# Pairing charge and shape on a DUF3783 domain

The site on this target, a DUF3783 domain-containing protein from Eubacteriales, posed a problem of mixed chemistry. Its nonpolar side chains (M70, L82, I98, M122) lay among acids (D79, D101, E118) and bases (R86, K92, K96), so a binder had to cover greasy surface while accommodating charges of both signs. All structures and binding outcomes here were computed, and none was measured.

Target sequence: MKETVLLFNIPLRESRLKIGKALLPLNVTVKAVESKYYMESIGYLAGYKEMPAAGGTYDGNELEGEMIVMAGIHSAKVDLVLAALRKAGIPKSCLKAILTDTNRFWSAPRLYEELKKEHDTMSGI

Starting binder sequence: MSKEKREKAIALGMRQLAETLKEFDKAVAKNGGNLKLSEKYYHKFLDEILAYLKVRFLDNDLEEIYEELKKIAEKAWKEAWKEVKSR

Modelled complex:
Amino acid sequence: MKETVLLFNIPLRESRLKIGKALLPLNVTVKAVESKYYMESIGYLAGYKEMPAAGGTYDGNELEGEMIVMAGIHSAKVDLVLAALRKAGIPKSCLKAILTDTNRFWSAPRLYEELKKEHDTMSGI
Amino acid sequence: MSKEKREKAIALGMRQLAETLKEFDKAVAKNGGNLKLSEKYYHKFLDEILAYLKVRFLDNDLEEIYEELKKIAEKAWKEAWKEVKSR
Repeated sequence: MKETVLLFNIPLRESRLKIGKALLPLNVTVKAVESKYYMESIGYLAGYKEMPAAGGTYDGNELEGEMIVMAGIHSAKVDLVLAALRKAGIPKSCLKAILTDTNRFWSAPRLYEELKKEHDTMSGI
Repeated sequence: MSKEKREKAIALGMRQLAETLKEFDKAVAKNGGNLKLSEKYYHKFLDEILAYLKVRFLDNDLEEIYEELKKIAEKAWKEAWKEVKSR
């Protein structure tokens, strides 16, 4: 299983290139997910072979904000990935997730909504 | 940080811890008590909850909450592993 960083709704090529450059020393795969694939499960997008392709094209709305998912990255390396993302200009307000046995079945819009709920719980009281 | 906000953050982390332990229990149950495979799941899911706590709390400048939840998670995982080994 490759250590992978999935990028969702980061439309500027310059931003994606900065992220790739910052993550290069960490030997992680960086994959920018086009919105047409947002119906696929996060696990499939991360390269988990047991996850079947959904097989269609997503034509719904783009996510309301940026999202980054870390898949298969050892917790000890997570700090380095987060620091590299900030060095590349990704703000702390960007929603970030770890791929889990639960959310690997979810679509990108579904995961985004869950992360937004968690964020609002911690910030919105 | 308000007491109410702190309590909600701890509750969020505790919910994730419980969910991760549940997934560990499911994985152990599926492998028929194979201790070697169960140990792989132990490390996998402990790593998963530790990564979650870093992303959710440490990265959002909630270091005190992160440290508290990390201690709770590590203790809970030691107890869960002891129970698996005693079966």

The starting minibinder laid helix 1 against target E118, T121 and M122, while helix 2 reached target S75, I98, D101 and the basic residues. Unless marked otherwise, residues numbered 70 or above belong to the target and lower ones to the binder. The starting design was the first running best.

## 1. K54D/D59F

K54D/D59F was predicted to be highly detrimental to binding relative to the running best. On helix 2, K54 had formed a salt bridge with target D79, and D59 with R86 and K96. The candidate had no reliable pose, but it probably suffered from setting one acid against another and removing the partner of two bases.

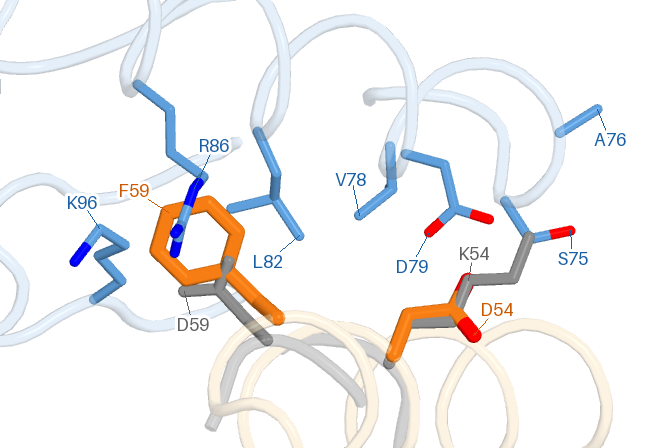
D59F and K54D near target D79, R86 and K96, with old side chains gray, new ones orange and target residues blue. In every panel, a dashed line is a polar contact in that particular model; only those that persist from model to model count as bonds in the text.

## 2. M14K/L50D

As a variant of the running best, M14K/L50D was a stronger predicted binder. Position 14 on helix 1 made no lasting contact in either form. On helix 2, L50 had only grazed target S75, whereas D50 packed against it and hydrogen-bonded to it. A carboxylate plausibly suited serine better, although the two changes were not separated. A51 also gained a backbone hydrogen bond to S75, while D47 lost a bond to it. Both changes were carried forward.

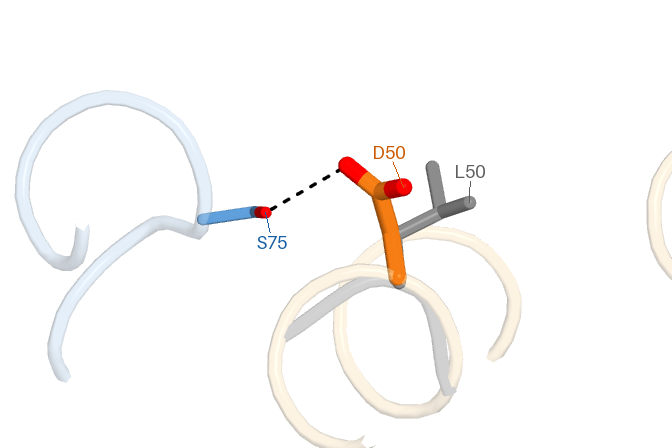
L50D beside target S75.

## 3. E23Q/F45L/F57Q/D59E

Predicted affinity after E23Q/F45L/F57Q/D59E was reduced. Q23 removed a like charge near target D101, but replacing the helix 2 phenylalanines left little contact with D101 and M122. E59 kept the K96 salt bridge without packing on L82. Lost packing may have outweighed the electrostatic relief.

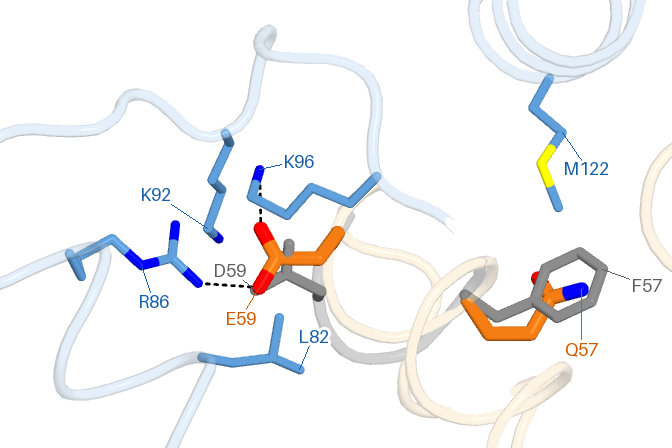
D59E and F57Q with target L82, K96 and M122.

## 4. K22G/N60R

What K22G/N60R produced in the model was essentially unaltered binding. Position 22 stayed clear of the target. At the end of helix 2, the longer R60 packed against target H119, which N60 had merely brushed, while M1 and R15 each lost a contact. The running best was retained.

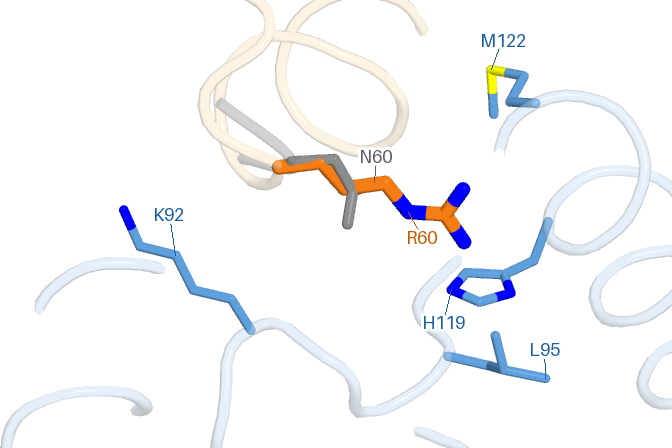
N60R near target K92 and H119.

## 5. K8R/A51E/K54E/F57L

The K8R/A51E/K54E/F57L variant, built from the running best, was predicted to be much the weaker binder. It had no dependable pose to inspect. A51 had fitted against target S75 and I98, where glutamate might be too large and polar, and E54 would face the acidic D79. The packing of K8 on T121 and F57 on M122 was also at stake.

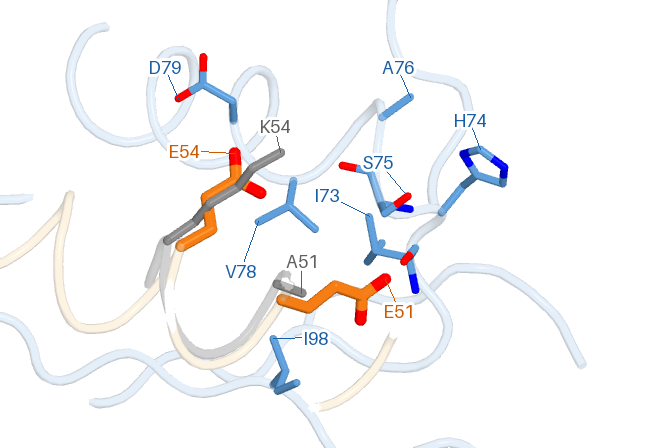
A51E and K54E with target S75, D79 and I98.

## 6. K5V/R15Y/D50H/R56D

K5V/R15Y/D50H/R56D was likely, by prediction, to be very damaging to binding. It replaced the residues that packed on target I125 (K5), bonded to S75 (D50) and paired with E118 (R15 and R56). No convincing complex emerged. Exchanging both arginines near E118, one for an acid, was a plausible cause.

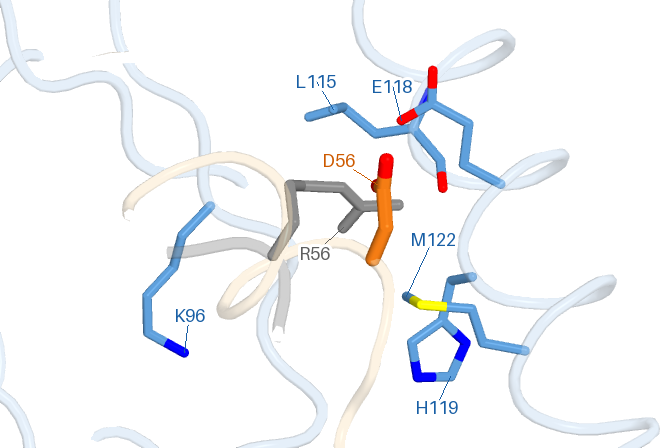
R56D near target L115 and E118, with the variant laid onto the earlier design's pose.

## 7. K5L/R15Y/A51Y/Y52F

K5L/R15Y/A51Y/Y52F was a far weaker binder than the running best in the model. Its placement was too uncertain to give contacts. Tyrosine may have overfilled the space A51 occupied beside target S75 and I98. However, R15Y also removed the charge that paired with E114 and E118, and Y52F altered another neighbour of I98.

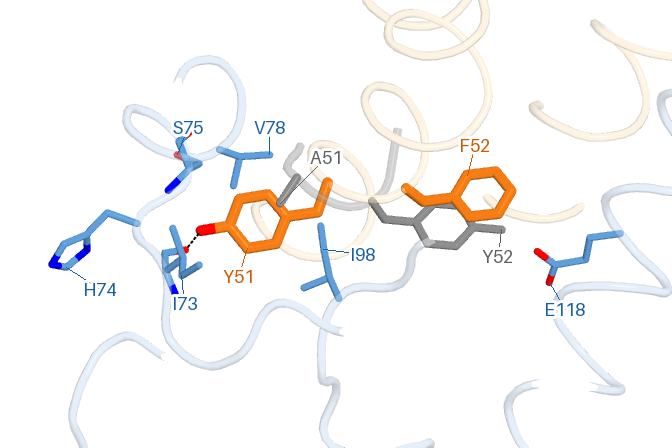
A51Y and Y52F with target S75, I98 and E118.

## 8. A9L/L12I/D47Q/F57L

Computed affinity fell after A9L/L12I/D47Q/F57L. On helix 1, L9 reached target M122, but I12 lost that contact, as did L57 on helix 2. Q47 kept the hydrogen bond to the S75 backbone while losing its packing there. One new leucine perhaps covered the methionine less well than the original leucine and aromatic ring together.

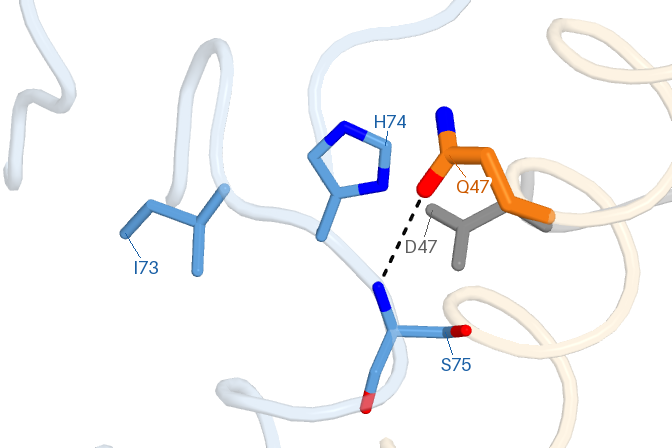
D47Q beside target H74 and S75.

## 9. K5V/F45H

K5V/F45H left predicted binding about the same. On helix 1, V5 packed on target M122 where K5 had met I125. On helix 2, H45 replaced phenylalanine's packing on D101 with a hydrogen bond, a reasonable exchange beside a carboxylate. Neither change was kept.

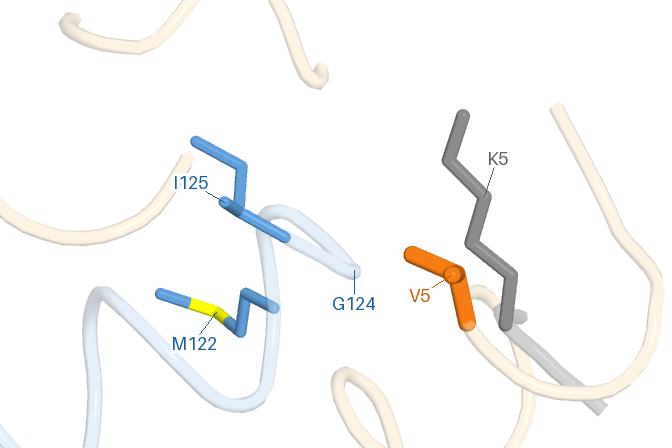
K5V with target M122 and I125.

## 10. L12I/N60R/D61G/K82E

The L12I/N60R/D61G/K82E variant was modelled as a stronger binder than the running best. The branched I12 added target T121 to its contacts with E118 and M122, and R60 formed a salt bridge with E118 while packing on H119. G61, in the loop, gave up a salt bridge to K92, and binder position 82 on helix 3 stayed off the interface. L12I and N60R had each appeared earlier without a gain, so the benefit may have depended on the combination. All four changes were carried forward.

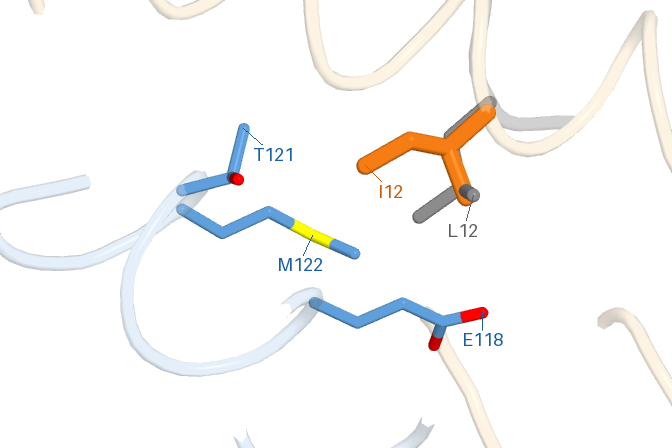
L12I against target E118, T121 and M122.

## 11. K54Q/R56M

Relative to the new running best, K54Q/R56M was expected to be detrimental to binding. Q54 still bonded to the target S75 backbone, and M56 still packed on L115. Neither uncharged side chain could keep its salt bridge, to D79 and E118 respectively, which suggested that at least one of these charges mattered.

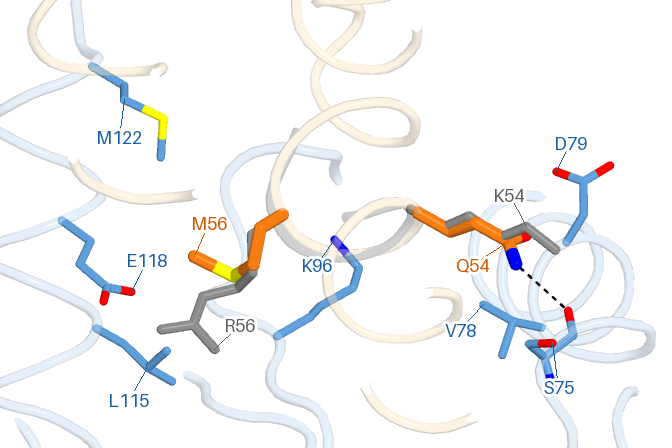
K54Q and R56M with target S75, D79, L115 and E118.

## 12. K5R/I12Y/K54Y/R56T

K5R/I12Y/K54Y/R56T was a weaker predicted binder. On helix 1, R5 bonded to the backbone of target D120, T121 and S123, and Y12 kept isoleucine's partners. On helix 2, Y54 and T56 offered packing in place of salt bridges, and both D50 and position 54 lost hold of S75. The extra backbone bonds apparently did not compensate.

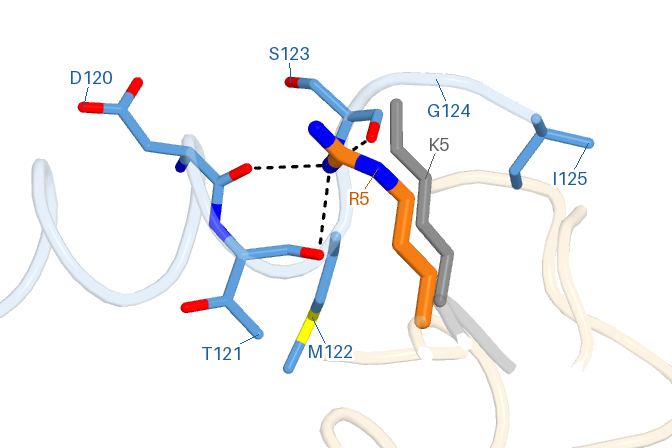
K5R beside target D120, T121 and S123.

## 13. Y52R/R56N/F57Y/D59T

Affinity after Y52R/R56N/F57Y/D59T was computed to be lower. These helix 2 changes preserved packing on target I98, M122 and L82. They removed the Y52 hydrogen bond and R56 salt bridge to E118, along with the D59 bridges to R86 and K96. Packing alone seemed insufficient on this charged surface.

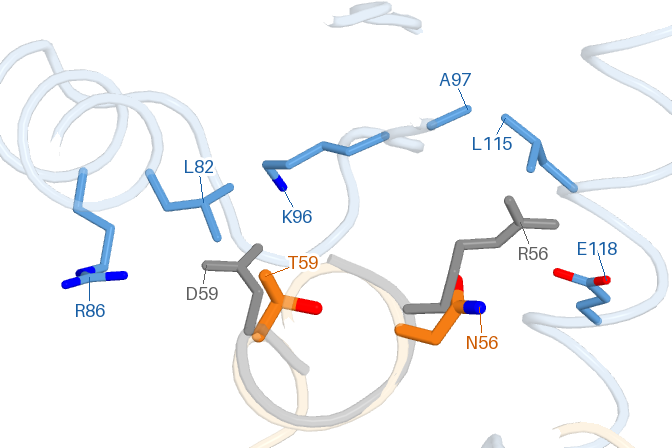
D59T and R56N with target R86, K96 and E118.

## 14. D59G/L62Y

D59G/L62Y produced much weaker predicted binding. Glycine had no side chain to meet target L82, R86 or K96, and might also have loosened the end of helix 2. In the following loop, Y62 lost leucine's contact with I125. New helix 1 contacts with T102 and R104 suggested that the binder had shifted.

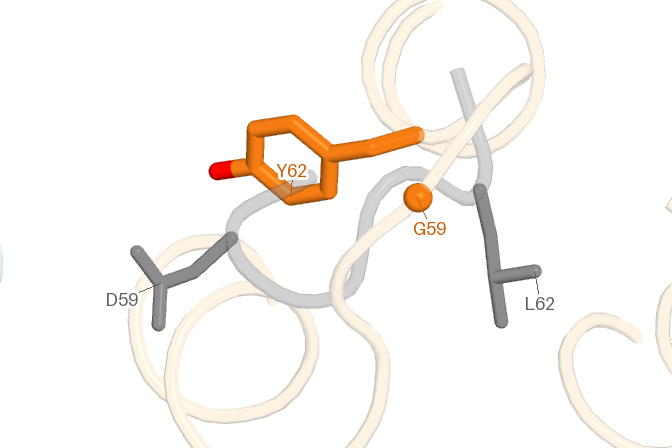
D59G and L62Y, with the old binder laid onto the new pose and no target residue close enough to be drawn.

## 15. M1F/K44H/R56Q/L62Y

Built from the running best, M1F/K44H/R56Q/L62Y was predicted to be neither clearly stronger nor weaker. F1 left target I125, Y62 moved from I125 to M122, and H44 lost lysine's salt bridge to D101. Q56 exchanged the E118 bridge for a hydrogen bond to the K96 backbone. Those two bridges thus appeared replaceable, and D59G became the likelier cause of the previous loss. The running best stood.

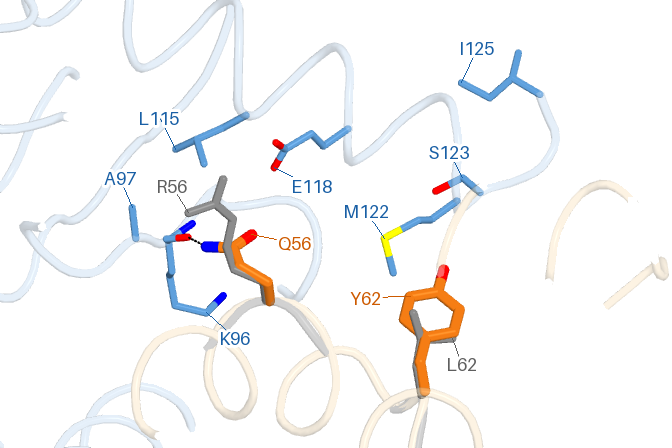
R56Q and L62Y with target K96, E118, M122 and I125.

## 16. M1L/K44T/D47Y/F57Y

M1L/K44T/D47Y/F57Y was predicted to harm binding severely. L1 and Y57 both packed on target M122, but T44 lost the D101 salt bridge. Y47 lay against H74 and S75 without aspartate's hydrogen bond to the backbone, and K54 also lost a bond to S75. Since losing the K44 bridge had been tolerated before, disruption around S75 was the more plausible explanation.

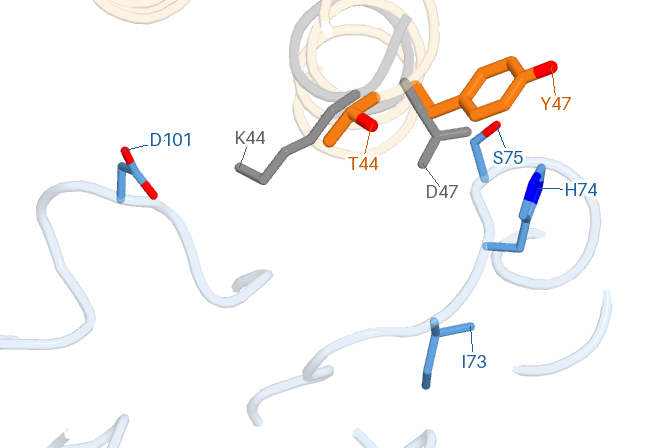
D47Y and K44T with target H74, S75 and D101.

## 17. E48R/D59G

As a variant of the running best, E48R/D59G bound more weakly in the model. On helix 2, R48 turned a like-charge approach to target D101 into a salt bridge, although K44 and F45 lost their contacts with that residue. G59 again abandoned the bridges to R86 and K96, probably the greater cost.

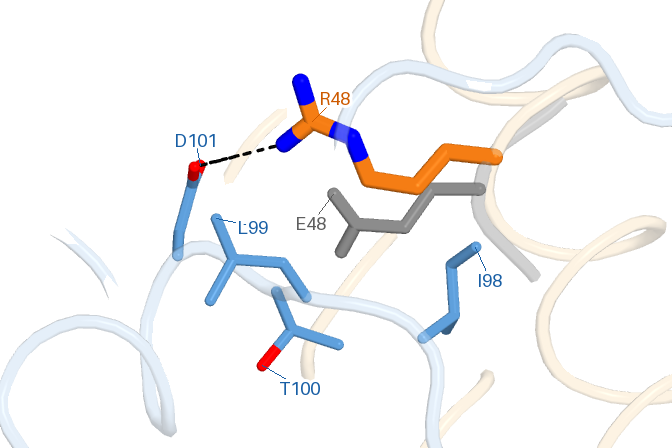
E48R near target T100 and D101.

## 18. M1Y/K5N/I12A/D59L

Predicted affinity dropped sharply after M1Y/K5N/I12A/D59L. Y1 and N5 still touched target I125, but N5 lacked lysine's bond to the S123 backbone. A12 was too short to reach E118, T121 or M122, and L59 packed on L82 without pairing with either base. Both helices had lost contacts, so no single change could be blamed.

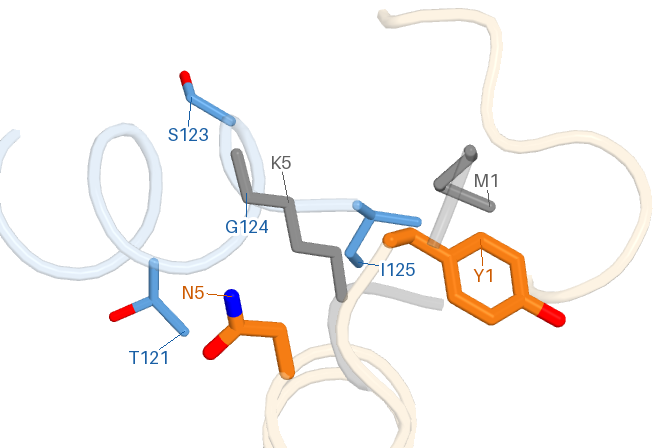
K5N and M1Y with target S123 and I125.

## 19. I12L/F45N/R60N/L62F

What I12L/F45N/R60N/L62F produced was weaker computed binding. Restoring L12 lost target T121, and restoring N60 lost E118 and H119. N45 scarcely reached D101, while F62 moved from I125 to M122. The result was consistent with I12 and R60 contributing, without isolating either.

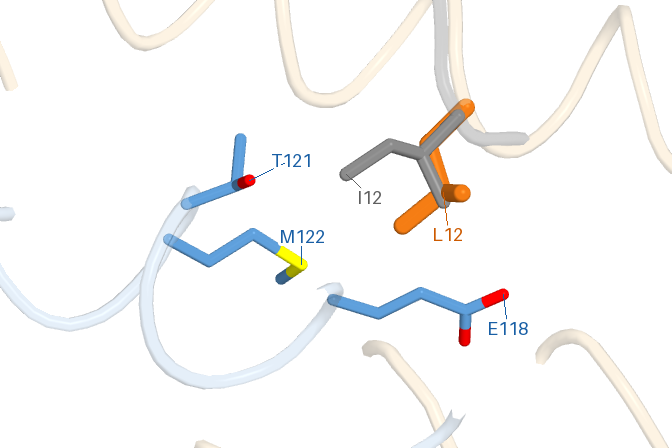
I12L against target E118, T121 and M122.

## The final design and what the target favored

The best design was candidate 10, which carried L12I/M14K/L50D/N60R/D61G/K82E. It had a confidently modelled interface and was predicted to bind better than the starting design.

Final binder sequence: MSKEKREKAIAIGKRQLAETLKEFDKAVAKNGGNLKLSEKYYHKFLDEIDAYLKVRFLDRGLEEIYEELKKIAEKAWKEAWEEVKSR

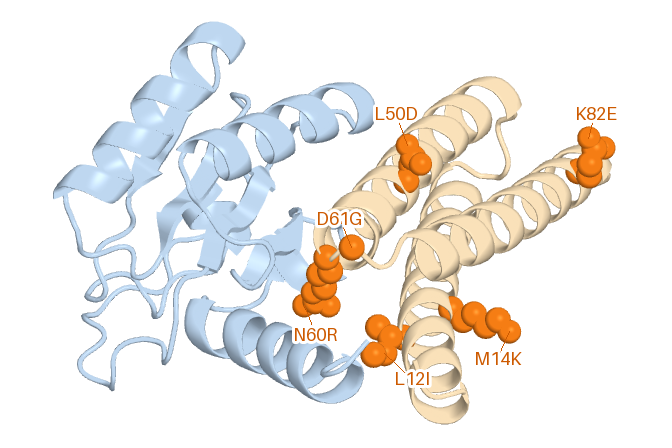
The whole final complex, with the target pale blue, the binder pale orange and side chains that differ from the start as orange spheres.

Because changes always came in groups, the preferences of individual positions remain inferences. The predictions favored a helix 2 with matched charges: lysine at 54 for target D79, and aspartate at 59 for R86 and K96. Every candidate that replaced either fared worse. They also favored aspartates at 47 and 50 to hydrogen-bond with S75, a small residue at 51, and Y52 and V55 over I98.

Around target E118, T121 and M122, the predictions favored isoleucine at 12, phenylalanine at 57 and arginine at 60. Position 56 accepted arginine or glutamine, and position 45 phenylalanine or histidine. Positions 1, 5, 44 and 62 tolerated some variation.

The changes to avoid, on these predictions, were acids facing D79 or E118, bulky residues at 47 or 51, alanine at 12, and any loss of the charge at 59.